# Antibody Fv design against a WXG100 family protein

The target is a WXG100 family type VII secretion target from Nonomuraea.

Target sequence: MADLMTDMVPNPLYEALREAEQKITPLIENATRAIEQSYKEFHSGRIWVGPTAKLFDAQLELHRSRVVRAGADILEDIREKMAGLPRQVDEKQALALTRQYDLR

Starting Fv, numbered sequentially along each chain: VH: EVQLQQSGAELVKPGASVKLSCTSSGFTDPFIYMQWVKQRPEEGLEWIGRILPIDGDTKYDPKFQGKATITVDTSSNTAYLQLNSLTSEDTALYYCTRQDFPGYRILDYWGQGTLVTVSA VL: DIQMTQSPASLSASVGETVTITCRASGNIGSYLSWFQQKQGKSPQLLVYSASNLADGVPSRFSGSGSGTQYSLKINSLQPEDFGTYYCQHYIKYPFTFGGGTKLEIK

Predicted structure:
Amino acid sequence: MADLMTDMVPNPLYEALREAEQKITPLIENATRAIEQSYKEFHSGRIWVGPTAKLFDAQLELHRSRVVRAGADILEDIREKMAGLPRQVDEKQALALTRQYDLR
Amino acid sequence: EVQLQQSGAELVKPGASVKLSCTSSGFTDPFIYMQWVKQRPEEGLEWIGRILPIDGDTKYDPKFQGKATITVDTSSNTAYLQLNSLTSEDTALYYCTRQDFPGYRILDYWGQGTLVTVSA
Amino acid sequence: DIQMTQSPASLSASVGETVTITCRASGNIGSYLSWFQQKQGKSPQLLVYSASNLADGVPSRFSGSGSGTQYSLKINSLQPEDFGTYYCQHYIKYPFTFGGGTKLEIK
């Protein structure tokens, strides 16, 4: 009986990705909100003058776009990798994955 | 007081195209994703696709590839759904819905729906 | 693509009853699943996200559960305002497909 069944354990790569998503999500959310608040404050109560103000505004918008895009990409990529992984693997596979990706 | 306001009903002929709009108001953050959903009479919901407004990136369900085009005008906080080569199977309610961030919680903001009727 | 199979397609129940609606995914969706309620003539509204988290303002008589490929929405002590159509949707990877819906009618 025991020889006919392989013990299944949580896939350590799947669990590492889920943990990463949980830790990263609030950081990305906070960074996105901080950029948005700075953007609103820059445009609130200010008088726009000259080419220098236009250049700064263009740079601020570019950085805002990059932060939002990077956050979306990271989280979508994590989910898509998790969707391609089994939730559980046998113990031999778990050890191999732990070694391959330098997990705990 | 957040809302998604969609454009009015459309009555169009087969073979034509139509462009629907969805305008966000009252949100303090930029909308992160705008999605479009189709509902034919007496049928369920079908996901069409989504756009990331900050750079215009889109993803579609393969069965809407070529039929649907999602665009955005960020200066007016408006997303658009264009439907080409209309047939009777395109007669449906079309909803826009907003997702605030892709990685964790999906906030539920839906427009009121736009009815498109394709009639000879 | 991951397909969602929702059952039952329709359900009749009386006020005060407890009902359960199920969704089965054709692949592991990792609890990236939402439940929506659509009342006649209205837009869908989010009830549950991440399989088990109630959206803001949703009564505690609603509960979601499940993991892997099998998920359920339970409505305790059914109220008159709970009648309508319920949909599940996964969001682990594109396309974000919906279940076929469950029409809940008063009897």

All structures and binding outcomes here are predictions, with no affinity measurements behind them.

Mutant 1. The starting design, which is the first reference, receives VH p.Tyr33Leu and p.Leu52Ile. Tyr33 in CDR-H1 hydrogen-bonds to target Glu76, while Leu52 in CDR-H2 only grazes target Arg69. The modelled interface deteriorates sharply, and the reference stays. No reliable pose emerges. Leucine cannot replace the tyrosine's hydrogen bond, a plausible cause, although the two mutations are not separated.

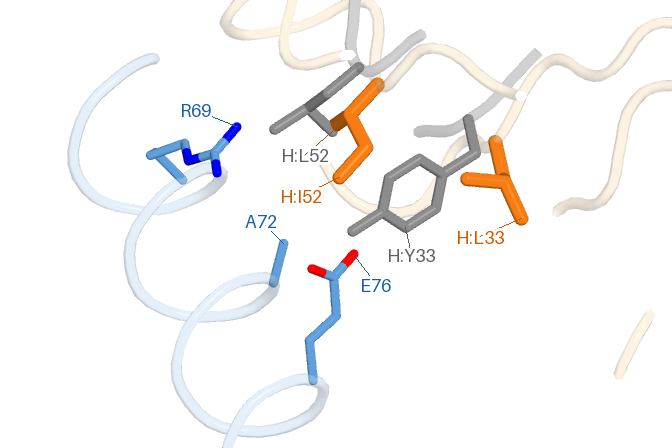
VH p.Tyr33Leu and p.Leu52Ile near target Arg69, Ala72 and Glu76, with old side chains gray, new ones orange and target residues blue. Each close-up shows one of several predicted models, with close polar atoms joined by dashes; a bond that most other predictions lack is treated as absent in the text.

Mutant 2. VH p.Asp29Ala, p.Ile54Val and p.Asp55Glu are combined. Asp29 has no stable contact, Ile54 rests against target Ser65 and Val68, and Asp55 forms a salt bridge with target Arg69. The set is predicted to weaken binding and is dropped. The Fv cannot be placed confidently. Glutamate keeps the charge at position 55, but its extra length may suit the bridge less well.

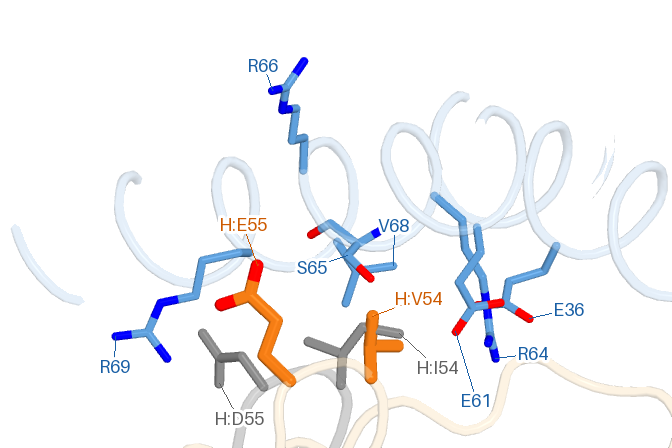
VH p.Ile54Val and p.Asp55Glu beside target Ser65, Val68 and Arg69.

Mutant 3. The mutations are VH p.Asp57Glu and p.Pro102Tyr. Asp57 packs and pairs its charge with target Arg69, and Pro102 in CDR-H3 makes a backbone hydrogen bond to target Arg79. The modelled interface improves, making this the reference. Glu57 retains the bridge, though it lies near the similarly charged target Asp73. Tyr102 keeps the backbone bond, packs against target Ile28 and Glu29, and hydrogen-bonds to target Thr32. VH Asp29 also gains a bridge to target Arg33. The ring's added contacts are the likeliest explanation, but neither mutation is tested alone.

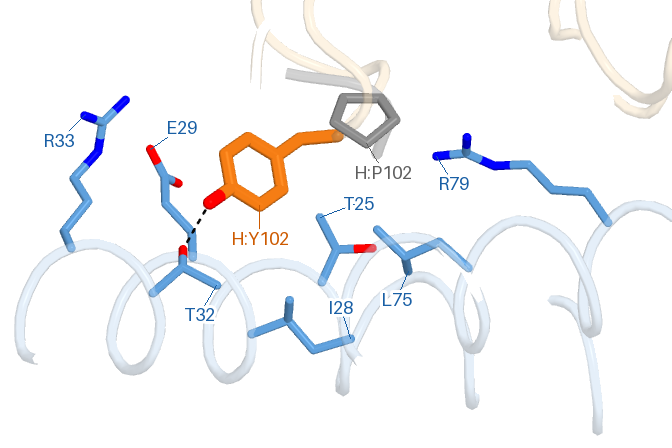
VH p.Pro102Tyr among target Ile28, Glu29, Thr32 and Arg79.

Mutant 4. VH p.Phe31Ile, p.Arg50Ser and p.Gly103Leu enter together. Phe31 lies against target Arg33, Arg50 bridges to target Glu76 while sitting near target Arg69, and Gly103 brushes target Arg79. Predicted binding is much weaker, so the reference is unchanged. There is no dependable pose to inspect. Losing the Glu76 bridge could be responsible, as could putting a side chain where CDR-H3 had a flexible glycine.

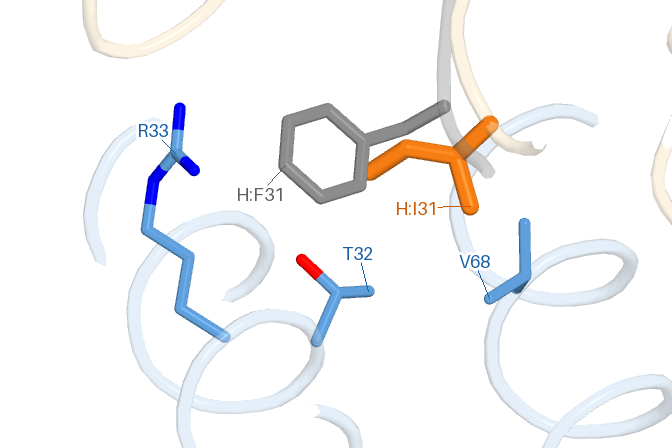
VH p.Phe31Ile near target Thr32, Arg33 and Val68.

Mutant 5. VH p.Glu57Leu and p.Gly103Tyr accompany VL p.Tyr32Gln. Glu57 pairs with target Arg69, and Gly103 hardly reaches target Arg79. VL Tyr32, in CDR-L1, hydrogen-bonds to target Glu21 and packs against Arg79. A large deterioration of the modelled interface rules this mutant out. Its pose is uncertain. It gives up a salt bridge, a glycine and an aromatic ring at once, and any of these might matter.

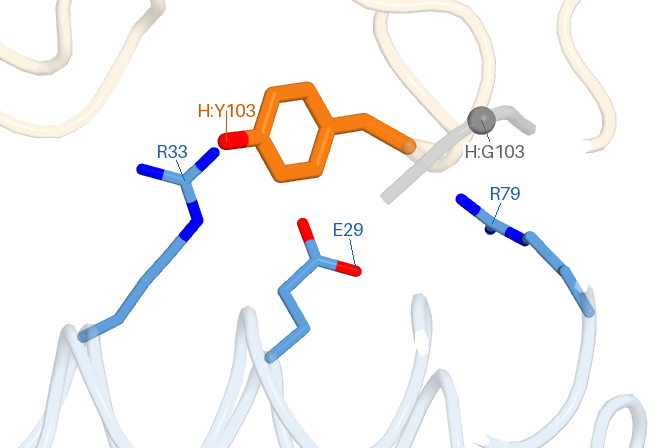
VH p.Gly103Tyr near target Glu29, Arg33 and Arg79.

Mutant 6. VL p.Tyr32His alone replaces the ring that contacts target Glu21 and Arg79. It is predicted to strengthen binding and becomes the reference. His32 preserves both the hydrogen bond and the packing. Elsewhere, VH Phe27 reaches target Lys40 and VH Pro30 reaches target Val68, while VH Glu57 approaches the like charge of target Glu76. The smaller ring may let the Fv settle differently, but its own contacts do not explain the gain.

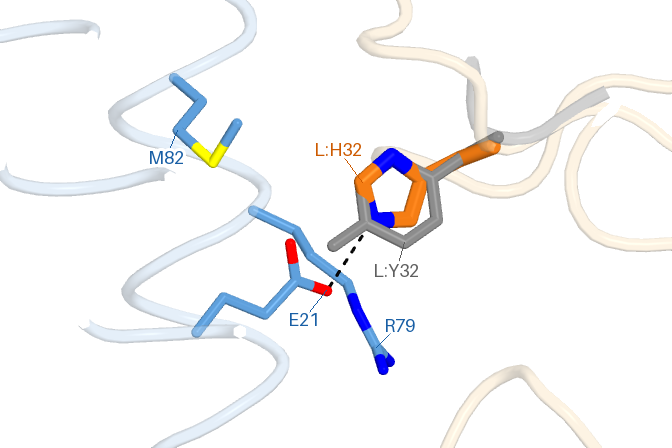
VL p.Tyr32His beside target Glu21, Arg79 and Met82.

Mutant 7. VH p.Phe31Tyr adds a hydroxyl to the CDR-H1 ring resting on target Arg33. The modelled interface is about as good as before, and the reference keeps phenylalanine. Tyr31 maintains the packing and adds a hydrogen bond to Arg33. That bond may do little more than replace one to water.

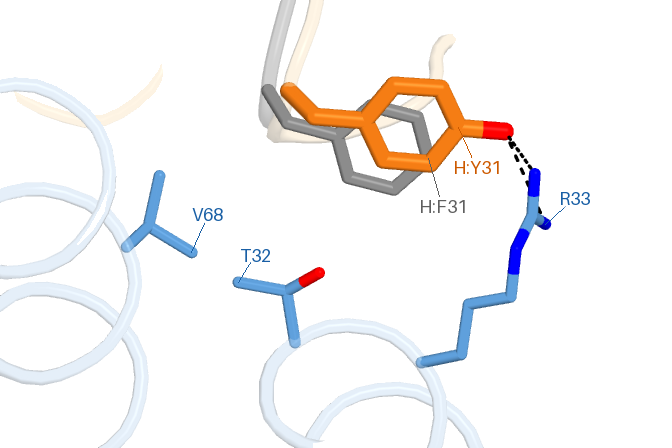
VH p.Phe31Tyr next to target Thr32, Arg33 and Val68.

Mutant 8. VL p.Gly30Val changes a CDR-L1 residue that only skims target Tyr14. Predicted binding is essentially unchanged, and the mutation is not kept. Val30 packs against target Tyr14 and Met82. However, VL Asn28 loses target Tyr14, VL Lys93 loses target Ala83, and VH Phe101 loses target Leu75, so gains and losses probably cancel.

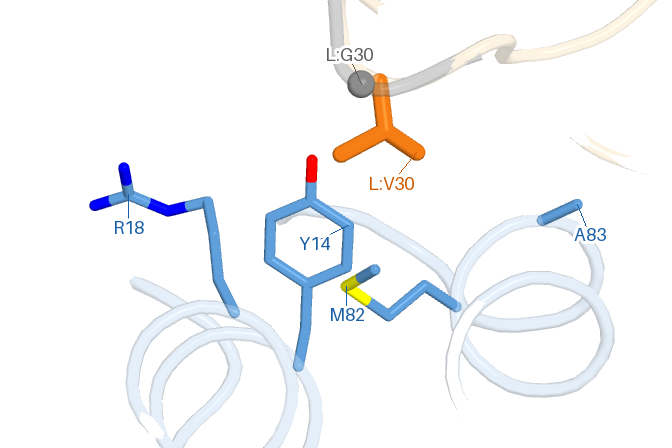
VL p.Gly30Val near target Tyr14, Met82 and Ala83.

Mutant 9. VH p.Phe101Gln is paired with VL p.Asn28Pro. Phe101 covers a nonpolar patch formed by target Val68, Gly71, Ala72 and Leu75, and its backbone bonds to target Arg79. Asn28 lies against target Tyr14 and Arg87. The modelled interface deteriorates greatly, and the pair is discarded. Gln101 retains only the backbone bond, Pro28 has no lasting contact, and VH Phe27 and Pro30 lose packing too. Uncovering the patch is a likely cost, though the VL mutation may contribute.

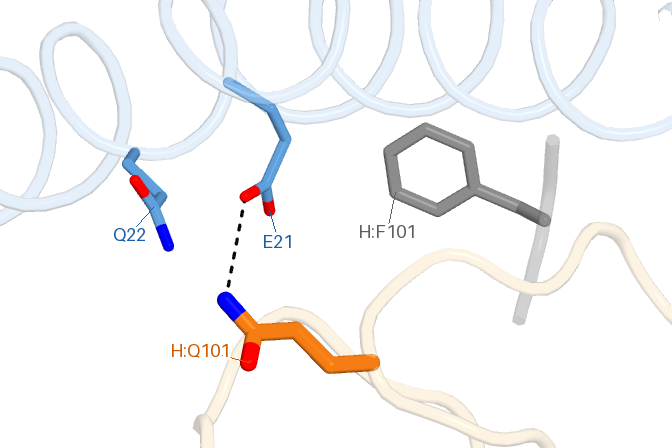
VH p.Phe101Gln with target Glu21 and Gln22.

Mutant 10. This one carries VH p.Phe27Tyr, VH p.Asp55Ser and VL p.Tyr94Arg. Phe27 rests on target Lys40, Asp55 bridges to target Arg69, and Tyr94 in CDR-L3 packs against and hydrogen-bonds to target Glu76. The combination is predicted to weaken binding severely, leaving the reference in place. No convincing pose is found. Serine cannot form the Arg69 bridge, and arginine, despite complementing Glu76 in charge, may not reproduce the tyrosine's fit.

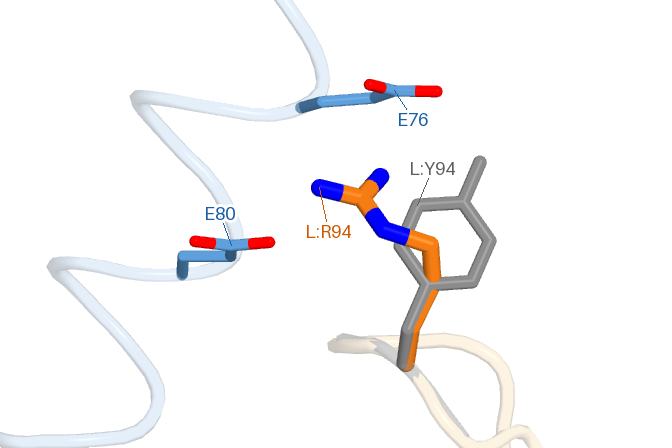
VL p.Tyr94Arg near target Glu76 and Glu80.

Mutant 11. The mutations are VH p.Asp29Gly, p.Ile54Val and p.Phe101His. Asp29 now bridges to target Lys40 but sits near target Glu36. Ile54 contacts target Arg64, Ser65 and Val68, and Phe101 covers the nonpolar patch. Here the modelled interface improves, and all three pass into the new reference. Gly29 only grazes Lys40, and His101 just brushes target Glu29. Val54 packs against Ser65 and Val68 and adds a backbone bond to Ser65. VH Tyr102 now covers the patch and gains a backbone bond to target Glu29, while VH Phe27 and Phe31 lose their packing. This handover may explain why Phe101 is dispensable here, and removing the repulsion from Glu36 may help, but no single mutation can be credited.

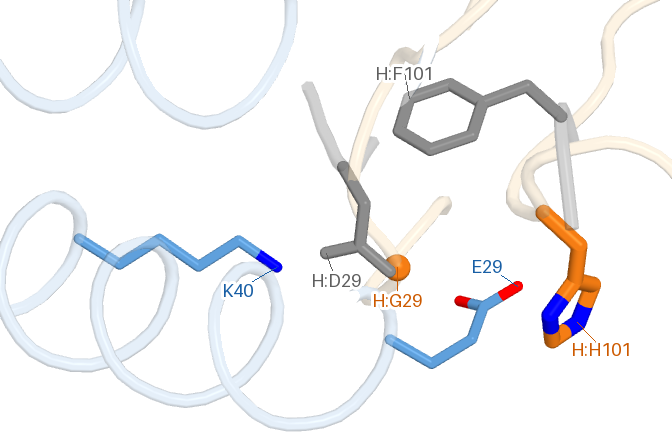
VH p.Phe101His and p.Asp29Gly with target Glu29 and Lys40.

Mutant 12. VH p.Phe27Glu joins VL p.Ile92Trp. Phe27 no longer has a stable contact, whereas Ile92 in CDR-L3 packs against target Arg79 and Ala83. Predicted binding falls steeply, and the reference stands. Glu27 does bridge to target Lys40, and Trp92 additionally reaches target Tyr14 and Met82. Yet VH Tyr102 loses its backbone bond to Arg79, and VL His32 and Lys93 lose packing with target Glu21 and Glu80, respectively. The bulky indole may displace neighbouring loops.

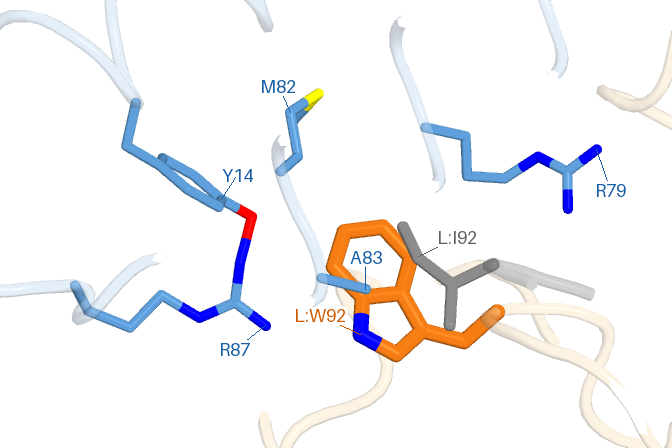
VL p.Ile92Trp among target Tyr14, Arg79, Met82 and Ala83.

Mutant 13. VH p.Gly29Asp and VL p.His32Tyr restore starting residues, alongside VL p.Ile92Val. Gly29 scarcely meets target Lys40, His32 contacts target Glu21 and Arg79, and Ile92 lies against target Arg79 and Ala83. The result is a far poorer modelled interface, and nothing is carried forward. Without a trustworthy pose, the cause is unclear. Reversing the favourable histidine mutation may contribute, as may shortening the side chain against Arg79.

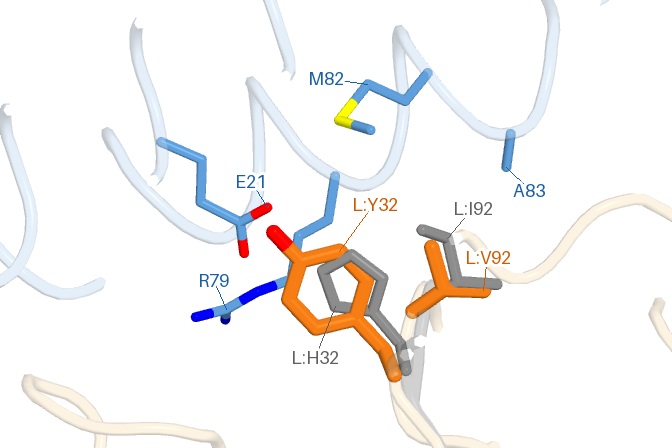
VL p.His32Tyr and p.Ile92Val near target Glu21, Arg79 and Ala83.

Mutant 14. VH p.Gly29Asp is combined with VH p.Tyr102His. Gly29 makes only glancing contact with target Lys40. Tyr102 spans target Ile28, Glu29, Thr32 and the nonpolar patch, with hydrogen bonds to Thr32 and, through its backbone, to Glu29 and target Arg79. The pair is predicted to weaken binding greatly and is rejected. Asp29 does not recover its salt bridge, and His102 keeps only packing against Glu29. A new backbone bond from VH Gly103 to that residue probably cannot offset losing the tyrosine's broad coverage, though Asp29 may share the blame.

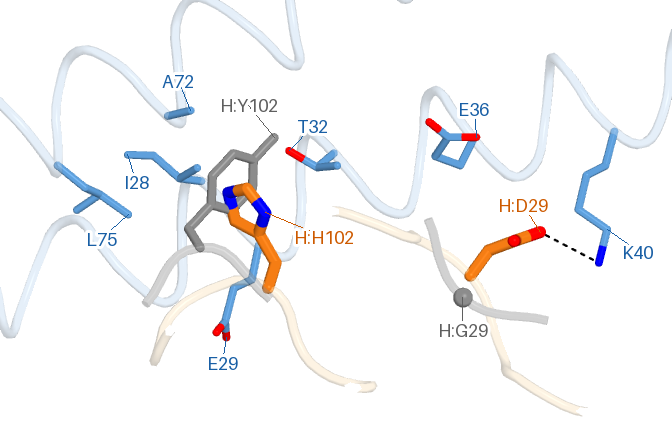
VH p.Tyr102His and p.Gly29Asp with target Ile28, Glu29, Thr32, Lys40 and Leu75.

Mutant 15. VL p.Ile92Asn and p.Tyr94Met both alter CDR-L3. Ile92 packs against target Arg79 and Ala83, and Tyr94 both packs against and hydrogen-bonds to target Glu76. The modelled interface deteriorates substantially, so the reference is retained. Asn92 holds only Ala83, and Met94 packs without the hydrogen bond. These losses appear to outweigh new contacts elsewhere, including a salt bridge from VH Lys59 to Glu76.

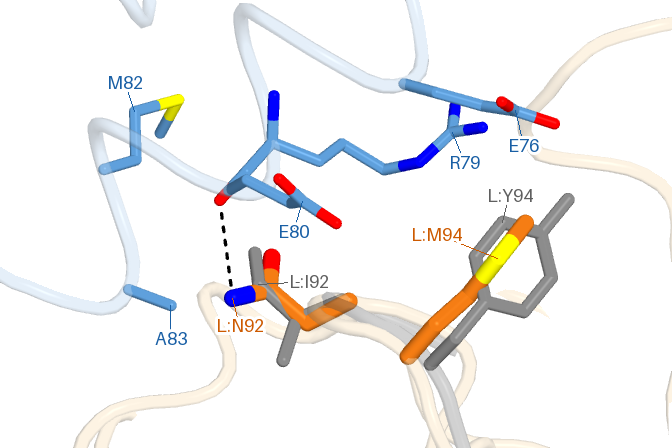
VL p.Ile92Asn and p.Tyr94Met beside target Glu76, Arg79 and Ala83.

The best design overall is mutant 11, carrying VH p.Asp29Gly, p.Ile54Val, p.Asp57Glu, p.Phe101His and p.Pro102Tyr with VL p.Tyr32His. It is predicted to bind far better than the start, with moderate confidence in the modelled interface.

Final Fv: VH: EVQLQQSGAELVKPGASVKLSCTSSGFTGPFIYMQWVKQRPEEGLEWIGRILPVDGETKYDPKFQGKATITVDTSSNTAYLQLNSLTSEDTALYYCTRQDHYGYRILDYWGQGTLVTVSA VL: DIQMTQSPASLSASVGETVTITCRASGNIGSHLSWFQQKQGKSPQLLVYSASNLADGVPSRFSGSGSGTQYSLKINSLQPEDFGTYYCQHYIKYPFTFGGGTKLEIK

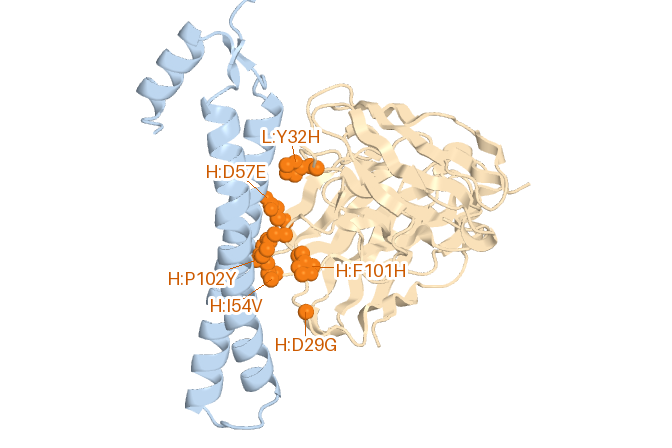
The final complex, with the target pale blue, the Fv pale orange and side chains that differ from the start as orange spheres.

For this largely helical site, the predictions favor an aromatic ring over target Val68, Gly71, Ala72 and Leu75, best supplied by VH Tyr102, which also reaches target Ile28, Glu29 and Thr32. Around it they favor matched polar partners: acids at VH 55 and 57 for target Arg69, and VH Tyr33, VH Arg50 and VL Tyr94 for target Glu76. VL 32 does best with a compact hydrogen-bonding ring, histidine, facing target Glu21, and VL 92 with a medium-sized hydrophobe, isoleucine, against target Arg79 and Ala83.

The predictions argue against uncovering the nonpolar patch, removing partners of Arg69 or Glu76, and placing bulk at VH 103 or VL 92, although these warnings come from combined mutations. Extra contacts at VH 31 or VL 30 bring no predicted benefit, so a new contact is best judged alongside what the rest of the interface loses.